Substitutions in a minibinder against a ParB/Sulfiredoxin domain protein

The target was a ParB/Sulfiredoxin domain-containing protein from Deminuibacter soli, possibly a single domain of it. Its binding site combined a glutamate-rich loop surrounding a tryptophan, the helix that follows, and a neighboring patch of polar and basic residues.

Target sequence: MHITKLLDAGVALTPSQAKLCIPIINRLYIKMANGIKFASITVDGDVISNGHHRYIASLLAEYEIGKVPGVVSKNVVIGWESVVFEEEEWEEPDQIHEFNVQDAAESGISLEIIMGLLK

Starting binder, 94 residues: SASEEEKEFLRGLLAELDAAGARQIPPDAQPDDDLPPERVRFIAAIADRVVERGVEPLTRSERFERIYRHAKEGILIVGQYLALRQLLLREIAS

Structure prediction before any mutation:
Amino acid sequence: MHITKLLDAGVALTPSQAKLCIPIINRLYIKMANGIKFASITVDGDVISNGHHRYIASLLAEYEIGKVPGVVSKNVVIGWESVVFEEEEWEEPDQIHEFNVQDAAESGISLEIIMGLLK
Amino acid sequence: SASEEEKEFLRGLLAELDAAGARQIPPDAQPDDDLPPERVRFIAAIADRVVERGVEPLTRSERFERIYRHAKEGILIVGQYLALRQLLLREIAS
Repeated sequence: MHITKLLDAGVALTPSQAKLCIPIINRLYIKMANGIKFASITVDGDVISNGHHRYIASLLAEYEIGKVPGVVSKNVVIGWESVVFEEEEWEEPDQIHEFNVQDAAESGISLEIIMGLLK
Repeated sequence: SASEEEKEFLRGLLAELDAAGARQIPPDAQPDDDLPPERVRFIAAIADRVVERGVEPLTRSERFERIYRHAKEGILIVGQYLALRQLLLREIAS
């Protein structure tokens, strides 16, 4: 798994989410690697408050994700070794399609190209 | 598929879900943003009602079960809220 090797090398931010979805990370990674832009994540000090999937995808894609202040809504600061990376898909096909339509509209990359990259 | 009585029940839940969503999810929220704890508890309560009523097309769905499990653990992202909404709509329309 590419993700665990990357995290073992050391990363600047720590998680506040106990589970992440690998299919979501992979879609974000592919989009970032192909010029699609994503909103900044939010951080509370060095702890990610929102945008964990975008953060991991950004590390994989060597994409410079923006960071803005946020507030951690959970009491627990955990290490990456405690995060479960789930193989199961969390999103519905129609949702994934709607996100691709939005990304196409915002990026100017055609929907057909985006759909082809994610196959 | 859901009976007409089950569809009417689900329409009520969808109305509750949409009313709460309009007040608590910012229009610029990203799909992978975490939901606030109070919203996760609300969604868990909605899902509890589906299970208690025994709406079989949803209670047999692996995706509904996953959303429910995550909600009970206190872990949901915006995309999973949208997925639950879509599952309800699909059963209502079926």

All structures were computed models, and the binding outcomes were predictions drawn from them rather than measurements. Each trial altered the reference, meaning the best binder so far, which was initially the starting design.

Trial 1 changed glutamate 73 to methionine and glutamine 80 to leucine. Versus the reference, the variant was predicted to bind far worse. In the binder's fourth helix, Glu73 had formed a salt bridge with target Lys19, while Gln80, in the fifth, had rested against target Trp90. The variant had no reliable placement on the target. Methionine cannot pair with lysine's charge, a plausible cost, but the leucine may also have contributed.

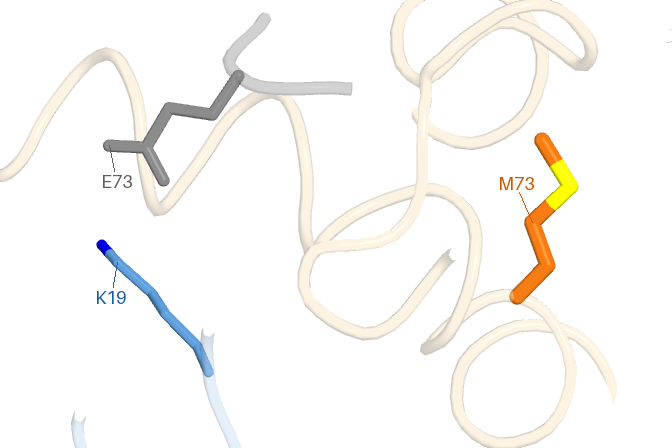
Glutamate 73 to methionine near target Lys19, overlaid on the reference pose, with the old side chain gray, the new one orange and target residues blue. In every panel, a dashed line is a polar contact in that particular model; the text goes by what most predictions agree on, which may be fewer bonds.

In trial 2, with glutamine 30 changed to asparagine, the binder was predicted to hold the target about as tightly. This loop residue had touched target Ala39 and Arg54, and the shorter amide reached only Arg54. The Ala39 contact therefore seemed to matter little. The reference stayed.

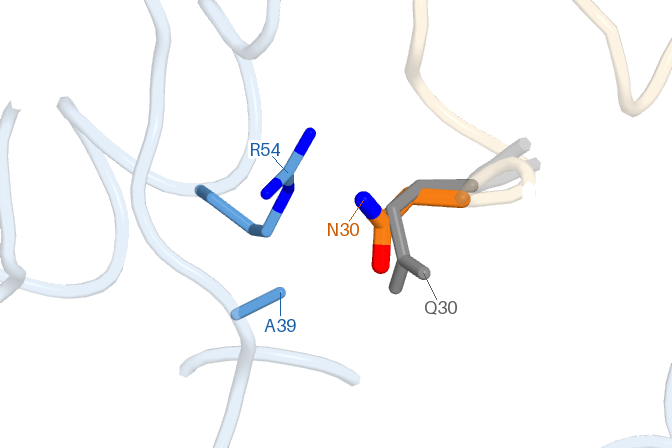
Glutamine 30 to asparagine, with target Ala39 and Arg54.

Trial 3 changed arginine 66 to leucine, and the modeled binder bound far worse. From the fourth helix, Arg66 had made a salt bridge with target Glu88 and a hydrogen bond to the backbone of target Glu89. Leucine can do neither, and no dependable complex emerged. This acidic loop probably needed a positive, hydrogen-bonding partner here.

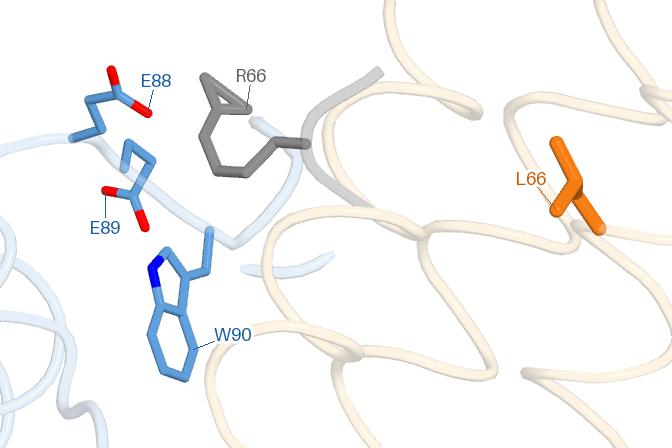
Arginine 66 to leucine, overlaid on the reference pose, with target Glu88, Glu89 and Trp90.

Carrying aspartate 32 to arginine and aspartate 33 to alanine, the binder of trial 4 was expected to attach far less firmly. Both loop aspartates had formed salt bridges with target Arg54. Asp32 had also bonded to that residue's backbone and touched target His53, and Asp33 had touched target Asn50. The variant's position was uncertain. Removing both acids while bringing a positive charge toward Arg54 likely spoiled this patch.

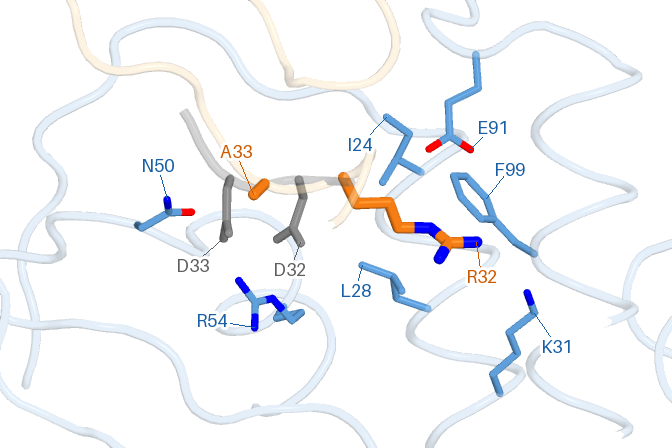
Aspartate 32 to arginine and aspartate 33 to alanine, with target residues including Asn50 and Arg54.

In trial 5, under proline 31 to phenylalanine, the predicted interface became weaker. The binder's loop proline had packed against target Phe99. Phenylalanine kept that contact and reached target Ile24, Leu28 and Glu91, but binder Pro37 lost touch with target Ser73. Proline's rigidity may have held the loop in a shape worth more than the added contacts.

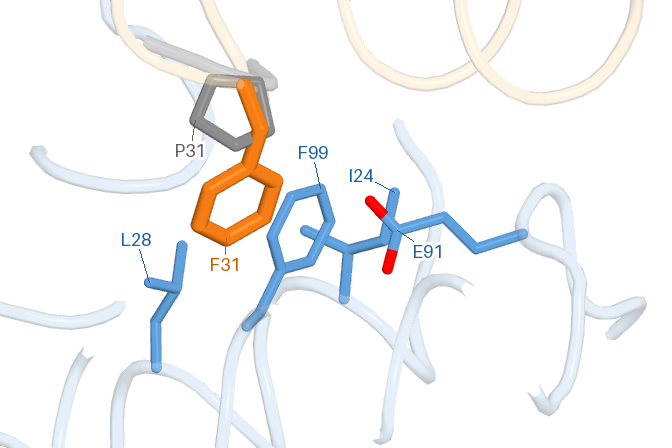
Proline 31 to phenylalanine, with target Ile24, Leu28, Glu91 and Phe99.

Trial 6 changed arginine 69 to tyrosine and histidine 70 to phenylalanine, both in the fourth helix. Against the reference, predicted binding was far worse. Binder Arg69 had paired with target Glu88, despite lying near the like charge of target Lys19. Binder His70 had hydrogen-bonded to target Glu86 and leaned on target Trp90. No convincing arrangement was found for the variant. Losing the charge pair, the hydrogen bond or both could have been responsible.

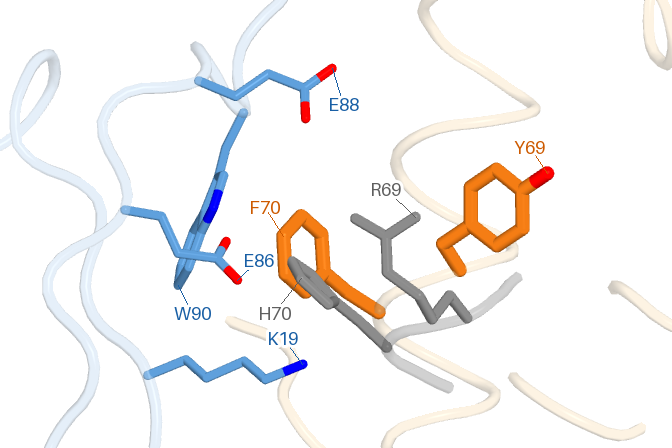
Arginine 69 to tyrosine and histidine 70 to phenylalanine, with target Lys19, Glu86, Glu88 and Trp90.

In trial 7, with arginine 66 changed to lysine and isoleucine 77 to glutamate, the binder was predicted to grip far less tightly. Lysine kept the salt bridge with target Glu88 but not the backbone bond to target Glu89. Loop residue 77 still touched target Trp90 but left target His53. Binder Asp32 gained a bond to the His53 backbone, while binder Arg63 and Gly79 lost hydrogen bonds to target Glu91 and Gln95, respectively. Lysine's more limited hydrogen bonding, or an acid placed against an aromatic surface, may have been the cause.

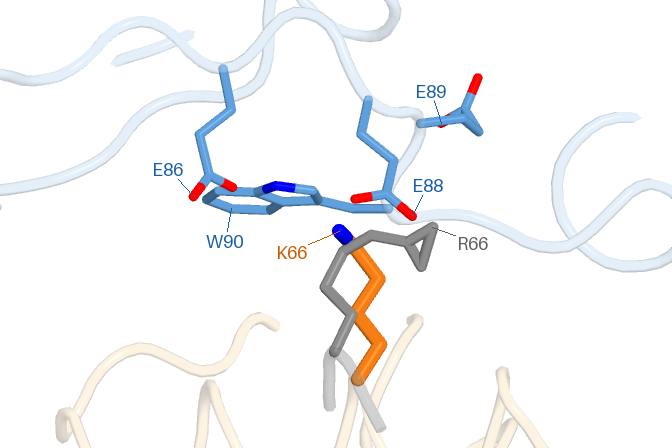
Arginine 66 to lysine, with target Glu86, Glu88, Glu89 and Trp90.

Trial 8 changed phenylalanine 42 to histidine and serine 61 to tyrosine, and the modeled binder bound far better. Position 42, in the second helix, had no lasting target contact before or after. Loop residue Ser61 had none either, but tyrosine lay against target Glu92 and hydrogen-bonded to it. Binder Arg63 gained packing on target Trp90, and binder Asp32 bonded to the backbone of target His53. Binder Arg66 exchanged its bonds to target Glu88 and Glu89 for a salt bridge with target Glu86. Tyrosine's reach and hydroxyl offered a plausible explanation, though neither substitution was tested alone. Both entered the reference.

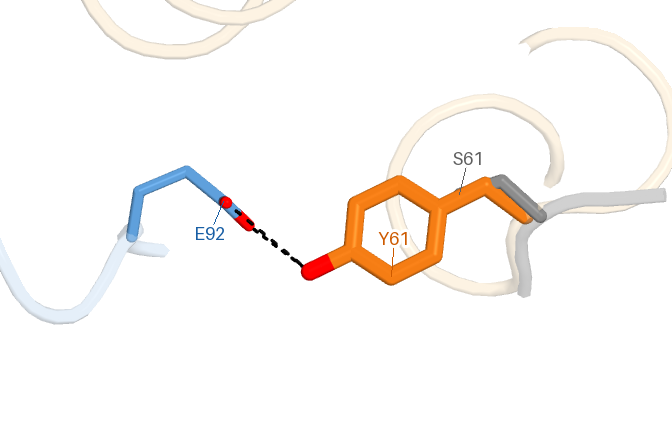
Serine 61 to tyrosine, with target Glu92.

Carrying histidine 70 to methionine and glycine 79 to glutamine, the binder of trial 9 was expected to attach far less firmly. Methionine could not replace the histidine's hydrogen bond to target Glu86. Gly79, in the fifth helix, had only grazed target Glu91, and a full side chain there may have caused crowding. With no trustworthy model of the complex, both explanations remained tentative.

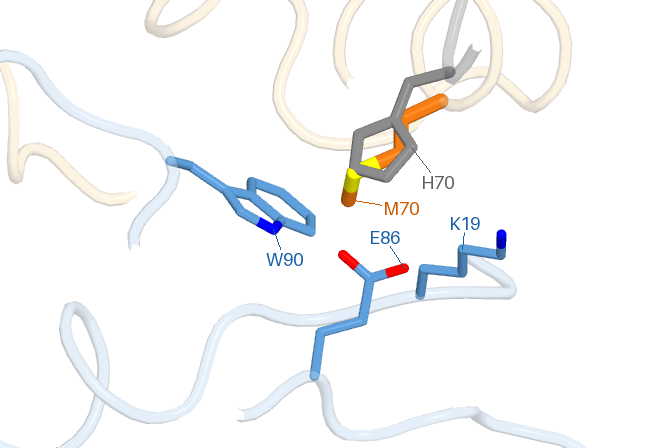
Histidine 70 to methionine, overlaid on the reference pose, with target Lys19, Glu86 and Trp90.

In trial 10, under proline 31 to isoleucine and arginine 66 to glutamate, the predicted interface became far weaker. Binder Pro31 had touched target Phe99, and binder Arg66 had paired with target Glu86 while resting on target Glu88 and Trp90. The variant found no settled position. An acid facing those glutamates would probably be repelled, although losing the proline may have added to the damage.

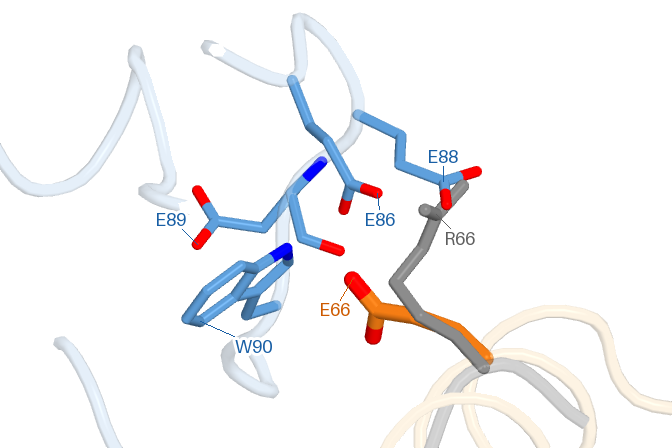
Arginine 66 to glutamate, with target Glu86, Glu88, Glu89 and Trp90.

Trial 11 changed glutamine 80 to lysine. Compared with the reference, the variant was predicted to bind far worse. Lysine still packed on target Trp90, and binder Arg66 regained its salt bridge with target Glu88. However, binder Tyr61 lost its hold on target Glu92, and binder Asp34 its hydrogen bond to target Gln17. The neutral amide apparently fitted here in a way lysine could not, so even beside an acidic loop, added positive charge could be costly.

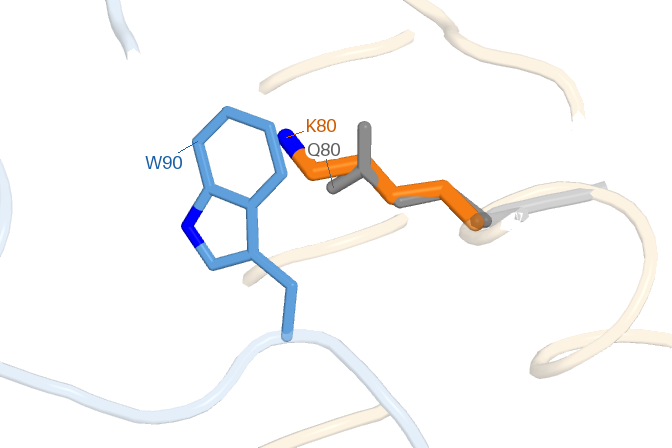
Glutamine 80 to lysine, with target Trp90.

In trial 12, with proline 31 changed to valine and leucine 82 to phenylalanine, the binder was predicted to hold far less tightly. Both original residues had packed on target Phe99, and Leu82, in the fifth helix, also on target Gln95. The variant could not be placed with confidence. A looser loop or an oversized ring could each have disturbed this small hydrophobic cluster.

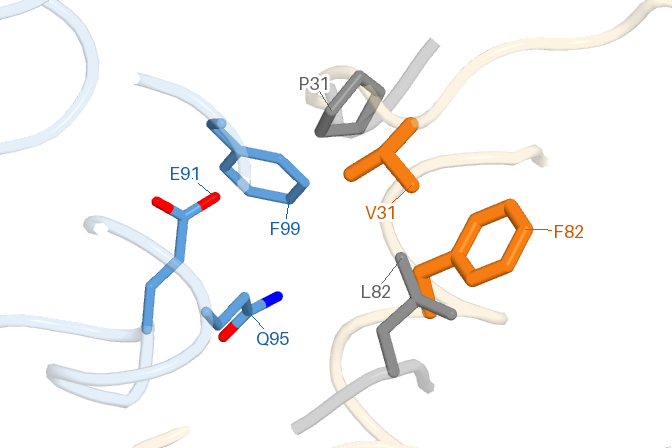
Proline 31 to valine and leucine 82 to phenylalanine, overlaid on the reference pose, with target Glu91, Gln95 and Phe99.

Trial 13 changed alanine 83 to serine, and the modeled binder bound better. In the fifth helix, the alanine had simply touched target Glu92. Serine kept that contact, added one with target Glu91 and hydrogen-bonded to the Glu92 backbone. Nearby, binder Gln86 gained a hydrogen bond to target Glu98. The hydroxyl probably helped by reaching a backbone partner with little added bulk. This variant became the reference.

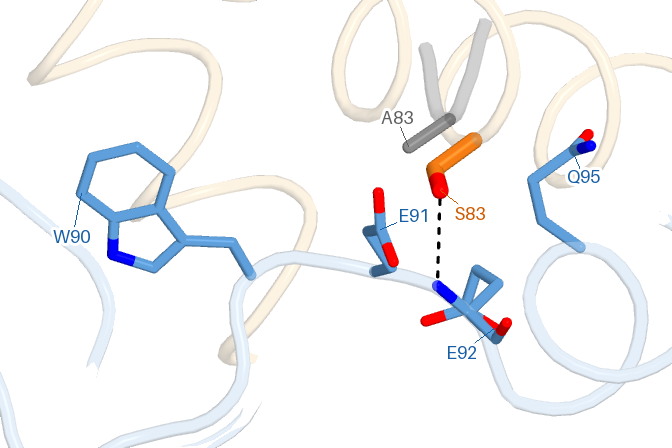
Alanine 83 to serine, with target Trp90, Glu91, Glu92 and Gln95.

Carrying arginine 39 to leucine and alanine 93 to glutamate, the binder of trial 14 was expected to attach more firmly. These positions, in the second and fifth helices, made no persistent contact with the target in either form, so the contacts did not explain the gain. Both substitutions were carried forward.

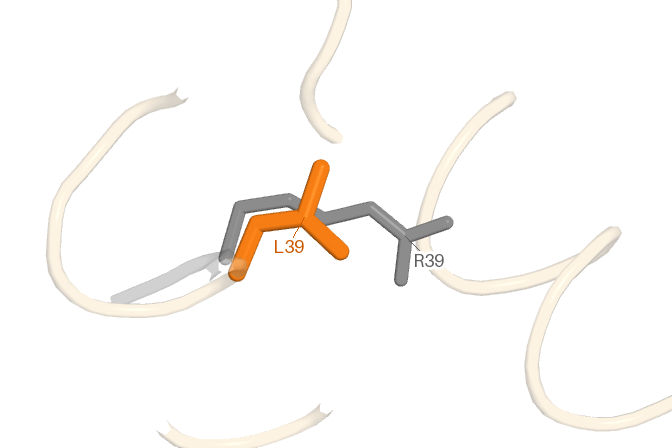
Arginine 39 to leucine, with no target residue close enough to be drawn.

In trial 15, under aspartate 34 to glutamate and glutamine 86 to lysine, the predicted interface became neither appreciably stronger nor weaker. Binder residue 34 kept its backbone bond to target Asn50 but now touched target Gln17 without a hydrogen bond. Lysine traded the glutamine's hydrogen bonds to target Gln95 and Glu98 for a salt bridge with Glu98, and binder Arg90 paired with target Asp94. Gains and losses may have balanced, and the reference stayed.

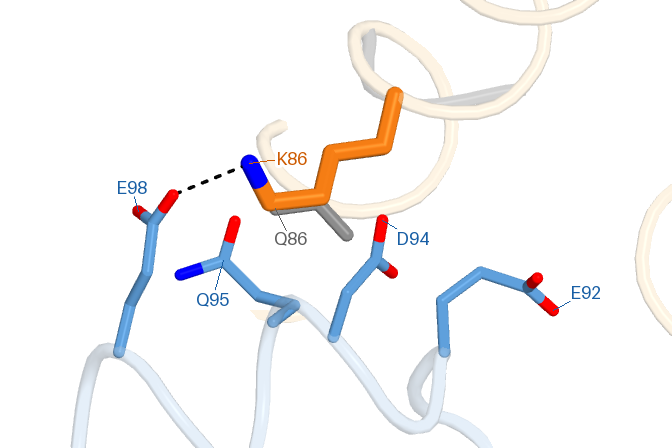
Glutamine 86 to lysine, with target Glu92, Asp94, Gln95 and Glu98.

Trial 16 changed aspartate 32 to glutamate and leucine 87 to phenylalanine. Versus the reference, predicted binding was far worse. The longer acid kept the salt bridge with target Arg54 and reached target Leu28, but lost the bond to the Arg54 backbone. In the fifth helix, phenylalanine gave up leucine's packing on target Glu92. Binder Arg63 also lost packing on target Trp90 and Glu91, although binder Arg66 regained bonds to target Glu88 and Glu89. Either larger side chain may have upset the fit.

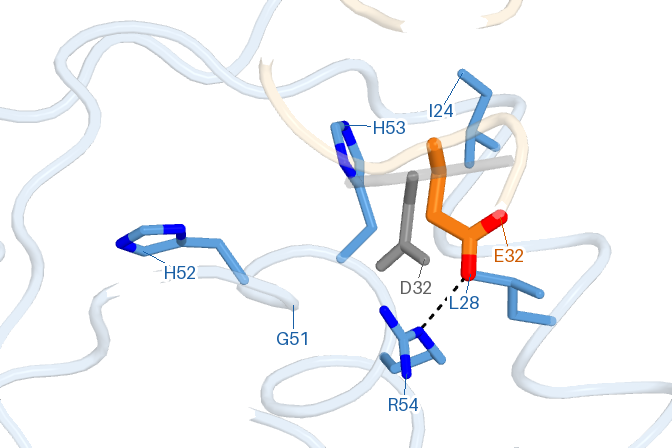
Aspartate 32 to glutamate, with target residues including Leu28, His53 and Arg54.

The best design was the one from trial 14, predicted to bind far better than the start, with a confidently modeled interface. It carried arginine 39 to leucine, phenylalanine 42 to histidine, serine 61 to tyrosine, alanine 83 to serine and alanine 93 to glutamate.

Final binder: SASEEEKEFLRGLLAELDAAGARQIPPDAQPDDDLPPELVRHIAAIADRVVERGVEPLTRYERFERIYRHAKEGILIVGQYLSLRQLLLREIES

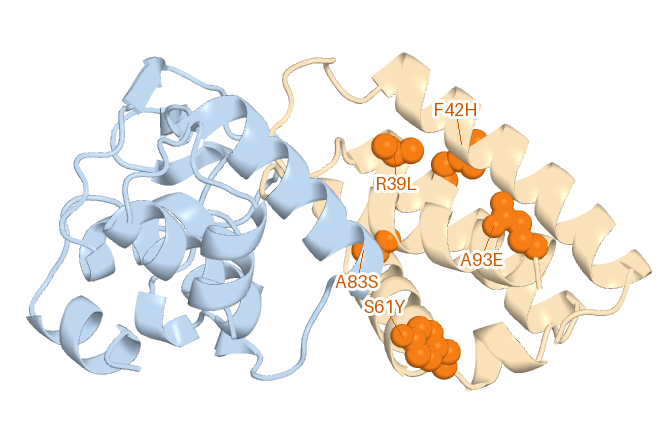
The whole final complex, with the target pale blue, the binder pale orange and side chains that differ from the start as orange spheres.

The predictions favored a binder that met the target's acidic loop with well-placed hydrogen-bond donors: Arg63 and Arg66, His70 toward target Glu86, and Tyr61 and Ser83 at target Glu92. Facing the target's basic residues, they favored acids, with binder Asp32 and Asp33 at Arg54 and binder Glu73 at Lys19. Packing came from binder Ile77 and neutral Gln80 on target Trp90, and from binder Pro31 and Leu82 on target Phe99. Single substitutions supported Pro31, Arg66, Gln80 and Ser83 most directly, while the other preferences rested on paired changes or contacts alone. Binder positions 30, 34 and 86 appeared to tolerate the polar alternatives tried. The models argued against removing the charge at 66, replacing the proline at 31 or adding lysine at 80, and, less certainly, against stripping the loop's acids or enlarging residues 32, 79, 82 and 87.